# Nanobody variants against a FAS1-like dehydratase domain

The target was a FAS1-like dehydratase domain-containing protein from Chloroflexota.

Target sequence: MTSSHEIGKLPVGYKFKPVDYTVSKKDIDNYLSAVGTSSEFYSRNEICPPTALLAFSLRSIMEEISLPEGSIHVSQEMNCYGAICNNDKVILGGEISQNSSRSGWRYLTLDVTVESGTKKCSISGKATILVPE

Starting nanobody, numbered sequentially along the chain: QVQLVESGGGLVQPGGSLRLSCAASGITFRMLASGWYRQAPGKQRELVARSTDSGGTDYADSVKGRFTISRDNDKSTVYLQMNSLKPEDTAVYYCNIFYLDLDTNEVDDSWGQGTQVTVSS

Predicted starting complex, target first:
Amino acid sequence: MTSSHEIGKLPVGYKFKPVDYTVSKKDIDNYLSAVGTSSEFYSRNEICPPTALLAFSLRSIMEEISLPEGSIHVSQEMNCYGAICNNDKVILGGEISQNSSRSGWRYLTLDVTVESGTKKCSISGKATILVPE
Amino acid sequence: QVQLVESGGGLVQPGGSLRLSCAASGITFRMLASGWYRQAPGKQRELVARSTDSGGTDYADSVKGRFTISRDNDKSTVYLQMNSLKPEDTAVYYCNIFYLDLDTNEVDDSWGQGTQVTVSS
């Protein structure tokens, strides 16, 4: 449970605990079912959708911080290099890249990463969030 | 940058009503959050009412049940309906809007110049 005041104490550059994660077919299938898609491309090729991996990283971050009610998820950007597949081992990471207060809101930007162990494949994302004060 | 113009202030007797307007213009934007603040002479600026694009609202305790924030997205305008006005509501009222600039994809906020509300018998 985290307040806007407590989130404000985290410095820019704060790194959330990295999480080792092995992509499973079950996780891929669960994500695809939850978002209402039946795209056989990902299922047949056992490829994890990049959006699912970004969501898993954000979920991990939200275990360290809980956004207060009324927070606004403004935007999300994503860049993908290569494909991450079933049974791939990845590291889920996150970092605060902006954390400032103005006009009754806290402006929070999270840089989120997913990297394969070989570093041949990666996903990076940026989430921008307004937190009420 | 978004330009904000407040209007609708004035002199009113206790128990009266006013409707403040805040017209936004200048760029193509998505309104993320809007709010009304007020500052009485010698006092710090305080939040009066705030709303988000998802519809959540927040009011200062001193105005709950009397004031209503609303908006008209087609006109890019934010409103504050003020009913049952009291002398302690006398202040300069300022509009603030947080927005996403749709040309640059950057988030910013803007303030209006303020509109005077005076409640006096």
């Amino acid at each position: 449970m985290t307040s806007s005041h407590e989130i404000g104490k985290l410095p820019v550059g704060y790194k959330f605990k990295p999480v080792d994660y092995t992509v499973s077919k079950k996780d891929i299938d669960n994500y695809l079912s939850a978002v209402g898609t039946s795209s056989e491309f990902y299922s047949r090729n056992e490829i994890c959708p990049p959006t699912a991996l970004l969501a898993f990283s954000l979920r991990s971050i939200m275990e360290e911080i809980s956004l207060p009610e009324g927070s606004i998820h403004v935007s999300q950007e994503m860049n993908c290099y290569g494909a991450i597949c079933n049974n791939d081992k990845v590291i889920l990471g996150g970092e605060i890249s902006q954390n400032s207060s103005r006009s009754g809101w806290r402006y929070l930007t999270l840089d989120v990463t997913v990297e394969s162990g070989t570093k041949k494949c990666s996903i990076s994302g940026k989430a921008t969030i307004l937190v009420p004060e | 940058q978004v330009q904000l113009v407040e209007s609708g202030g004035g002199l009113v007797q206790p128990g009266g009503s006013l409707r403040l307007s805040c017209a936004a213009s200048g760029i193509t934007f998505r309104m993320l959050a809007s709010g009304w603040y007020r500052q009485a002479p010698g006092k710090q600026r305080e939040l009066v009412a705030r709303s988000t694009d998802s519809g959540g609202t927040d009011y200062a305790d001193s105005v709950k049940g009397r004031f209503t924030i609303s908006r008209d997205n087609d006109k890019s305008t934010v409103y504050l309906q003020m009913n049952s006005l009291k002398p302690e509501d006398t202040a300069v009222y300022y509009c603030n809007i947080f927005y996403l600039d749709l040309d640059t994809n950057e988030v910013d906020d803007s303030w209006g110049q303020g509109t005077q509300v005076t409640v006096s018998s």

All structures and binding outcomes here were computed, not measured, and reflect how a predictive model rated each variant's interface.

1. R50M, T52Y and D108Q together scored far below the starting design. In CDR2, Arg50 had hydrogen-bonded to the backbone of target Gly104 and Glu133 and lain against Trp105, while Thr52 packed on Ile72 and Trp105. In CDR3, Asp108 had formed a salt bridge with target Arg102. The variant could not be docked reliably, and the loss could not be assigned to any one change.

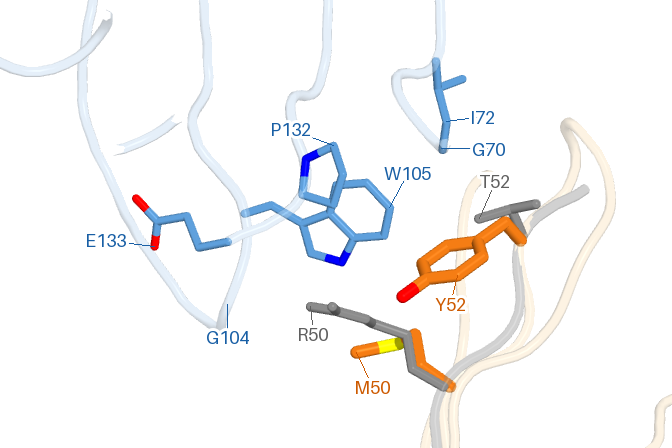
T52Y and R50M laid onto the earlier pose near target Gly104, Trp105 and Glu133, with old side chains gray, new ones orange and target residues blue. The close-ups each come from a single predicted structure, whose polar contacts are dashed; the text counts only contacts that most of the models share.

2. G56W, in CDR2, was expected to enhance affinity greatly. Glycine had made no lasting contact, whereas the tryptophan packed on target Glu69, Gly70, Trp105 and Pro132, probably burying surface that had gone unused. Elsewhere, nanobody Leu100 gained contact with target Val74, and Arg30 lost its hydrogen bond to that residue's backbone. This variant became the current lead.

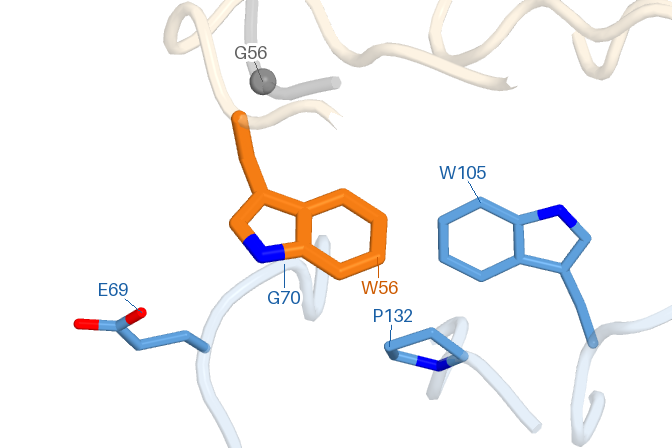
G56W with target Glu69, Gly70, Trp105 and Pro132.

3. R50S, F98W and L100S scored level with the current lead and were not kept. Both serines lost touch with the target, giving up the hydrogen bonds and packing of Arg50 and the Val74 contact of Leu100. In CDR3, Trp98 covered target Arg102, Ser103, Trp105 and Leu130, as the phenylalanine had, and nanobody Arg30 regained its hydrogen bond. Gains may have offset losses, but Arg50 was dispensable in this combination.

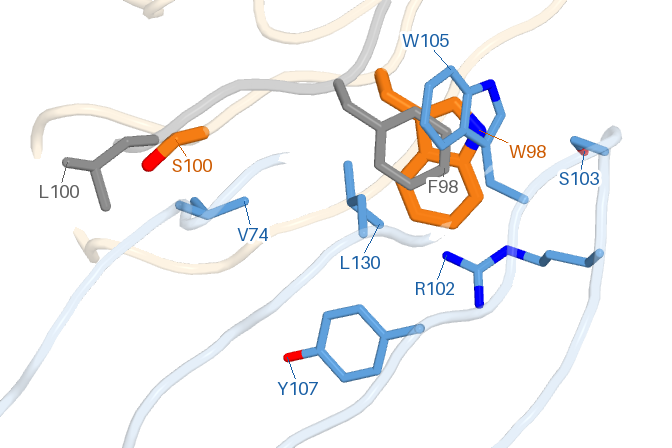
F98W and L100S with target Val74, Arg102, Trp105 and Leu130.

4. A large drop in affinity was predicted for R50F, V107F and D109N. Besides replacing Arg50, the variant enlarged CDR3 Val107, which had packed on target Gln76, Tyr107 and Thr128. It also neutralized Asp109, which had a salt bridge to target Arg102 and a hydrogen bond to Ser103. No dependable pose emerged, so crowding and lost polar contacts both remained possible causes.

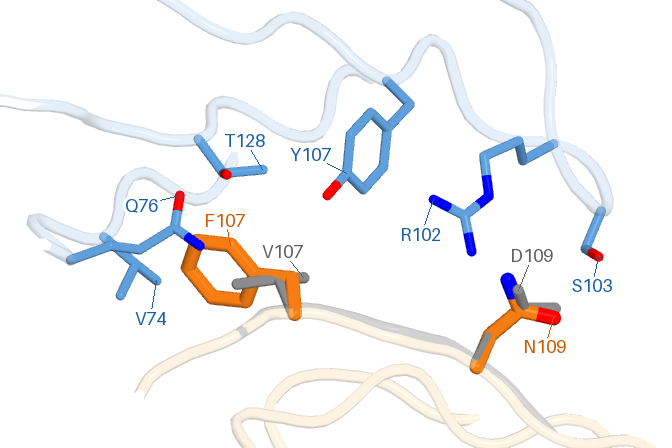
V107F and D109N laid onto the earlier pose, with target Arg102, Ser103, Tyr107 and Thr128.

5. The combination of R30F, F98Q and N105Y also fell far below the current lead. Nanobody Arg30 had only grazed target Val74, and Asn105 had made a backbone hydrogen bond to target Gln76. Phe98 had the broadest contacts, so putting a polar glutamine against target Trp105 and Leu130 was a plausible cause, although the model gave no trustworthy complex to check this against.

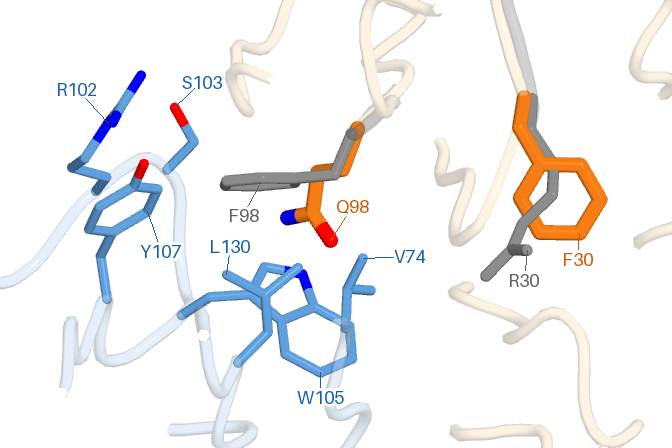
F98Q and R30F laid onto the earlier pose, with target Val74, Trp105 and Leu130.

6. R30Y alone left predicted affinity essentially unchanged and was set aside. The CDR1 arginine had been at the margin of target Val74, and the tyrosine found no stable partner. This side chain seemed to contribute little.

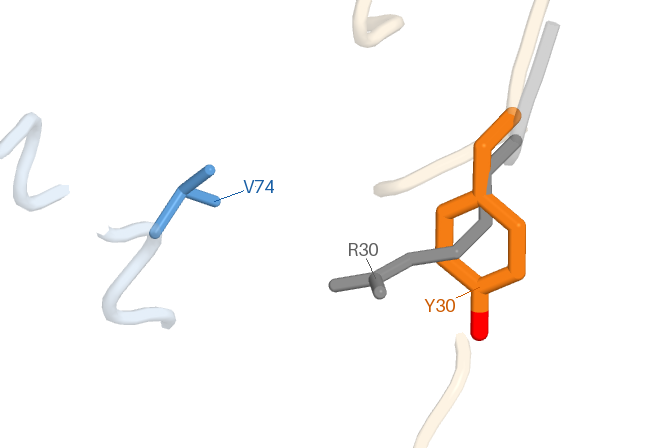
R30Y beside target Val74.

7. L32V, S54G and F98W were together expected to enhance affinity. In CDR1, Val32 packed on target Ile72 as well as Val74, which the leucine had already touched. Trp98 kept the phenylalanine's contacts and added target Tyr107, while position 54 stayed off the target. Nanobody Arg30 recovered its bond to the Val74 backbone, and Leu100 eased away. Fuller hydrophobic packing was a likely explanation, though no change could be credited separately. All three were carried into the new lead.

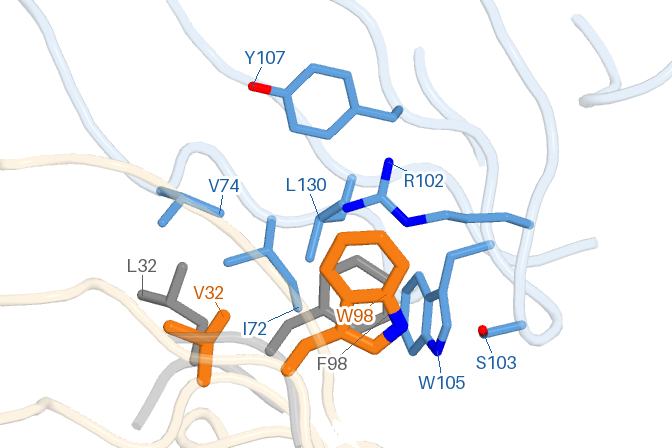
F98W and L32V with target Ile72, Val74, Trp105, Tyr107 and Leu130.

8. With A33V, the score stayed about where it was, and the current lead stood. This CDR1 position packed on target Trp105 as either alanine or valine, while nanobody Arg50 lost its contact with Pro132. There appeared to be room for the extra methyl groups but no net benefit from them.

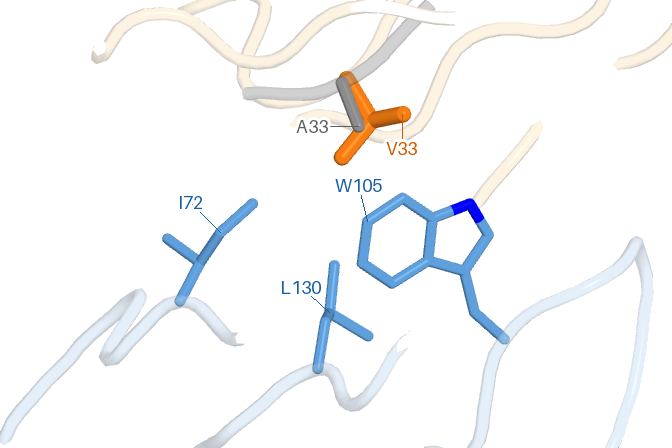
A33V with target Ile72, Trp105 and Leu130.

9. N96A, L100E and N105Q, all in CDR3, were expected to reduce affinity. The original residues had only brushed the target: Asn96 at Ser103, Leu100 at Val74 and Ser75, and Asn105 at Ser75 and Glu77. Ala96 made no contact, Glu100 remained marginal, and Gln105 lay loosely by target Gln98 and Arg102. The cost may have been indirect, since nanobody Arg30 and Val32 lost their hold on Val74 and Thr52 came off Trp105.

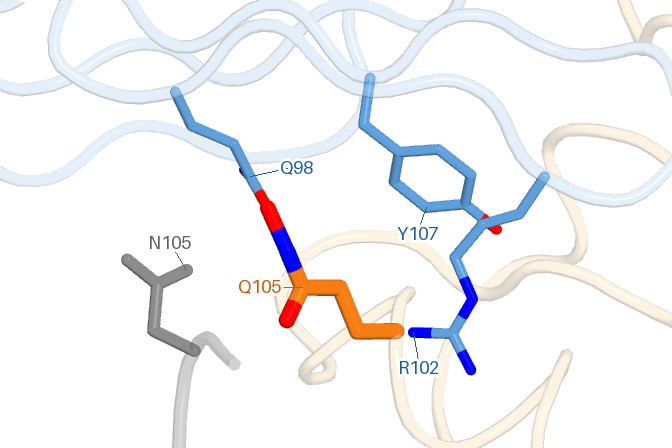
N105Q with target Gln98, Arg102 and Tyr107, the old binder laid onto the new pose.

10. V32I, V107T and D108E made no appreciable difference to the score and were dropped. Nanobody Ile32 still packed on target Ile72 and Val74. Thr107 kept target Val74 and Tyr107 but lost Thr128, and Leu100 returned to Val74. Glu108 only skimmed target Arg102, so the salt bridge made by Asp108 appeared expendable here, perhaps because Asp109 remained.

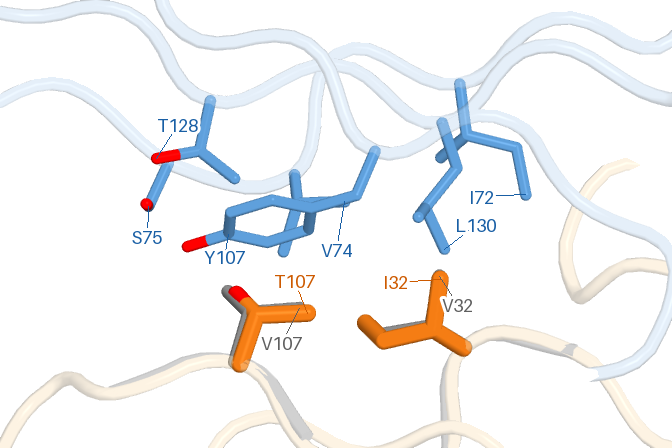
V107T and V32I with target Ile72, Val74, Tyr107 and Thr128.

11. The variant carrying R50T, N96P and N105R scored far below the current lead. The nanobody shifted, with Thr50 grazing target Val12, Pro96 touching nothing, and Arg105 reaching target Met1, Thr2 and the Glu64 backbone. Nanobody Thr52 and Trp56 left target Trp105, and framework Tyr37 lost its hydrogen bond to the Ser103 backbone. The new contacts apparently did not replace the original site, though which change drove the shift was unclear.

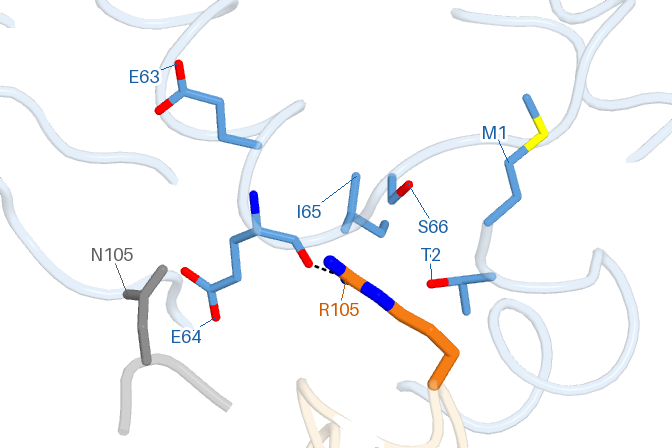
N105R with target Met1, Thr2 and Glu64, the old binder laid onto the new pose.

12. D53P, W56G and W98F were predicted to reduce affinity sharply. No credible binding pose remained. The variant removed the tryptophan whose introduction at 56 had helped so much, and restored the phenylalanine that had not reached target Tyr107. Nanobody Asp53 had no stable target contact, but a proline there could also have distorted CDR2.

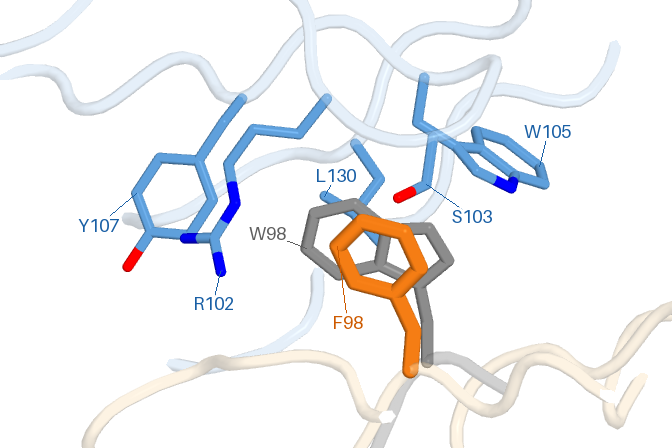
W98F with target Arg102, Ser103, Trp105, Tyr107 and Leu130.

13. T52H scored on a par with the current lead and was not adopted. The histidine kept the threonine's packing on target Ile72 and Trp105, and added both packing and a hydrogen bond to the Gly70 backbone. The contacts did not explain why these additions brought no gain.

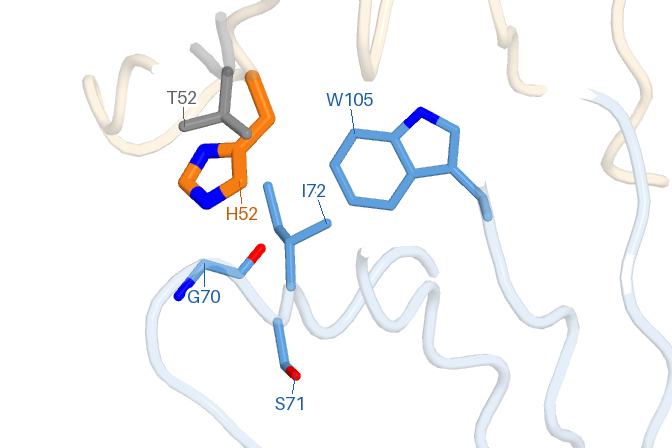
T52H with target Gly70, Ile72 and Trp105.

14. T52A was likewise neutral for predicted affinity, so the threonine stayed. Alanine still touched target Ile72 but no longer reached Trp105. With histidine and alanine both tolerated, position 52 looked permissive, perhaps because other nanobody residues already covered Trp105.

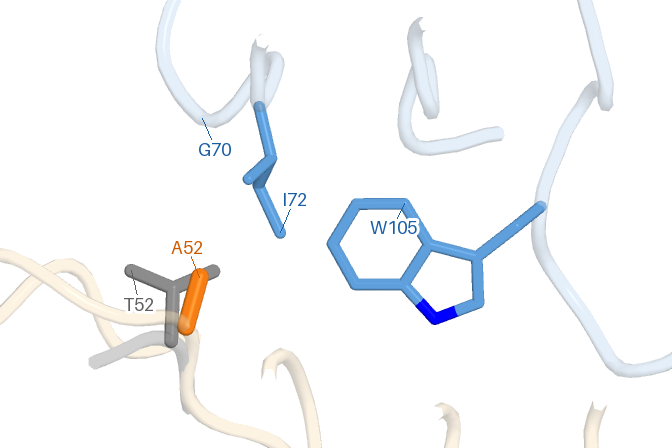
T52A with target Gly70, Ile72 and Trp105.

15. Removing a CDR3 side chain with N105G neither raised nor lowered the score noticeably, and the current lead was retained. The asparagine had been only lightly in touch with target Ser75 and Glu77, and glycine just reached Ser75, as would fit a position at the rim of the interface.

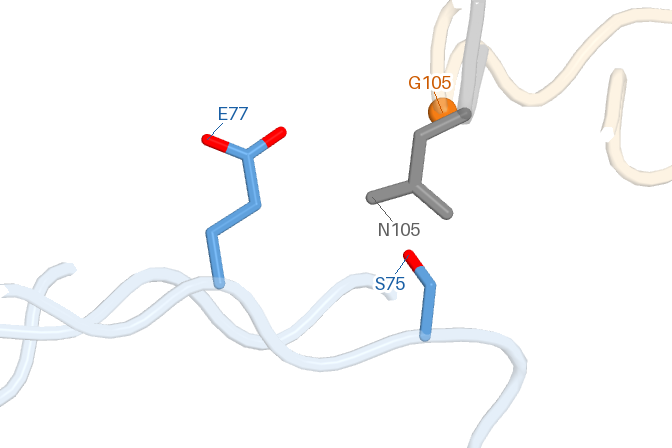
N105G with target Ser75 and Glu77.

16. R50Y on its own was expected to reduce affinity greatly. Tyrosine still packed on target Trp105, but lost the arginine's hydrogen bonds to the Gly104 and Glu133 backbone and its contact with Pro132. Nanobody Tyr37 also lost its bond to target Ser103. Because serine had been tolerated at 50 in variant 3, the missing bonds may not have been the whole cause, and a rigid ring may also have disturbed the neighbouring contacts.

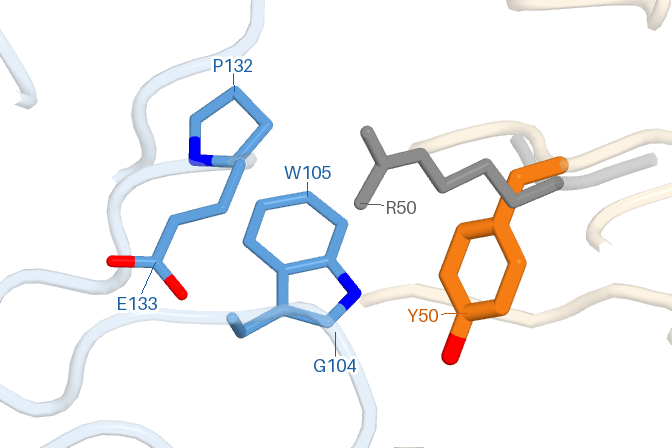
R50Y with target Gly104, Trp105, Pro132 and Glu133.

17. R50H scored below the current lead, though by less than the tyrosine had. Histidine also kept only the packing on target Trp105, and this time nanobody Trp56 lost its contact with that residue. Again, a ring seemed to unsettle a neighbour without supplying the hydrogen bonds of the long, flexible arginine. Arg50 was retained.

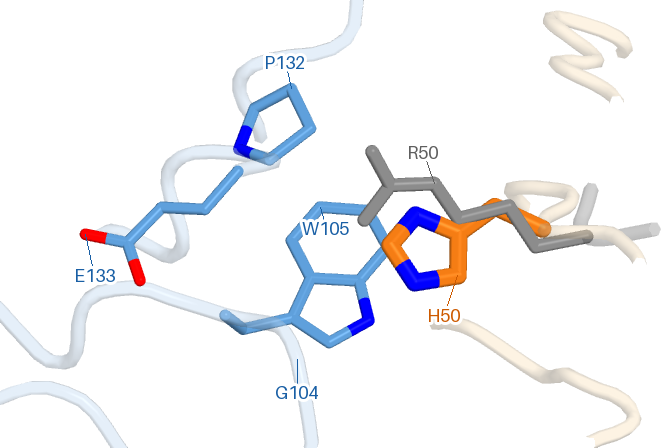
R50H with target Gly104, Trp105, Pro132 and Glu133.

The best design overall was variant 7, carrying L32V, S54G, G56W and F98W. It scored far above the starting nanobody and had a confidently predicted interface.

Final sequence: QVQLVESGGGLVQPGGSLRLSCAASGITFRMVASGWYRQAPGKQRELVARSTDGGWTDYADSVKGRFTISRDNDKSTVYLQMNSLKPEDTAVYYCNIWYLDLDTNEVDDSWGQGTQVTVSS

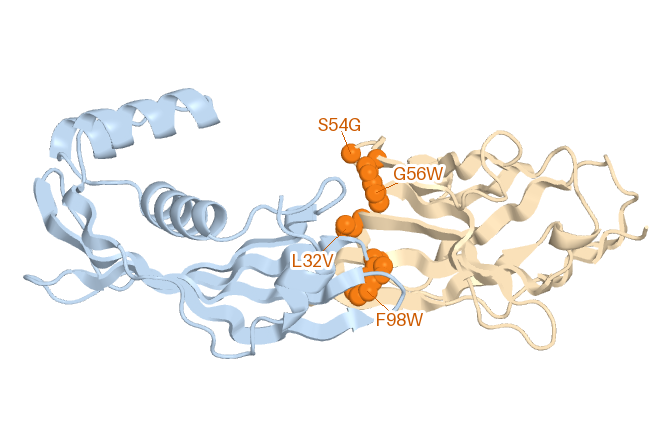
The final complex, with the target pale blue, the nanobody pale orange and the side chains that differ from the start as orange spheres.

The predictions favored a binder that surrounded target Trp105 and covered the nonpolar strand surface beside it. The clearest gain came from tryptophan at nanobody position 56, spanning target Glu69, Gly70, Trp105 and Pro132. A large aromatic at 98 covered target Trp105 and Leu130, and a branched aliphatic at 32 suited Ile72 and Val74, although Trp98 and Val32 improved the design only as part of a group. A small branched residue at 107 fitted against target Val74 and Tyr107.

Among the polar contacts, arginine was the best-supported choice at 50, where it bonded to the backbone of target Gly104 and Glu133. Nanobody Asp108 and Asp109 paired with target Arg102, while Asp109 and framework Tyr37 and Trp111 hydrogen-bonded to Ser103. These last three were never changed alone, so their individual worth remained uncertain.

The predictions argued most directly against a ring at 50 and against giving up Trp56. Prolines at 53 or 96, glutamine at 98, glutamate at 100, phenylalanine at 107 and removal of the charge at 108 or 109 appeared only in unfavorable combinations, which justified caution without isolating a cause. Single changes at nanobody positions 30, 33, 52 and 105 were tolerated but brought no predicted gain.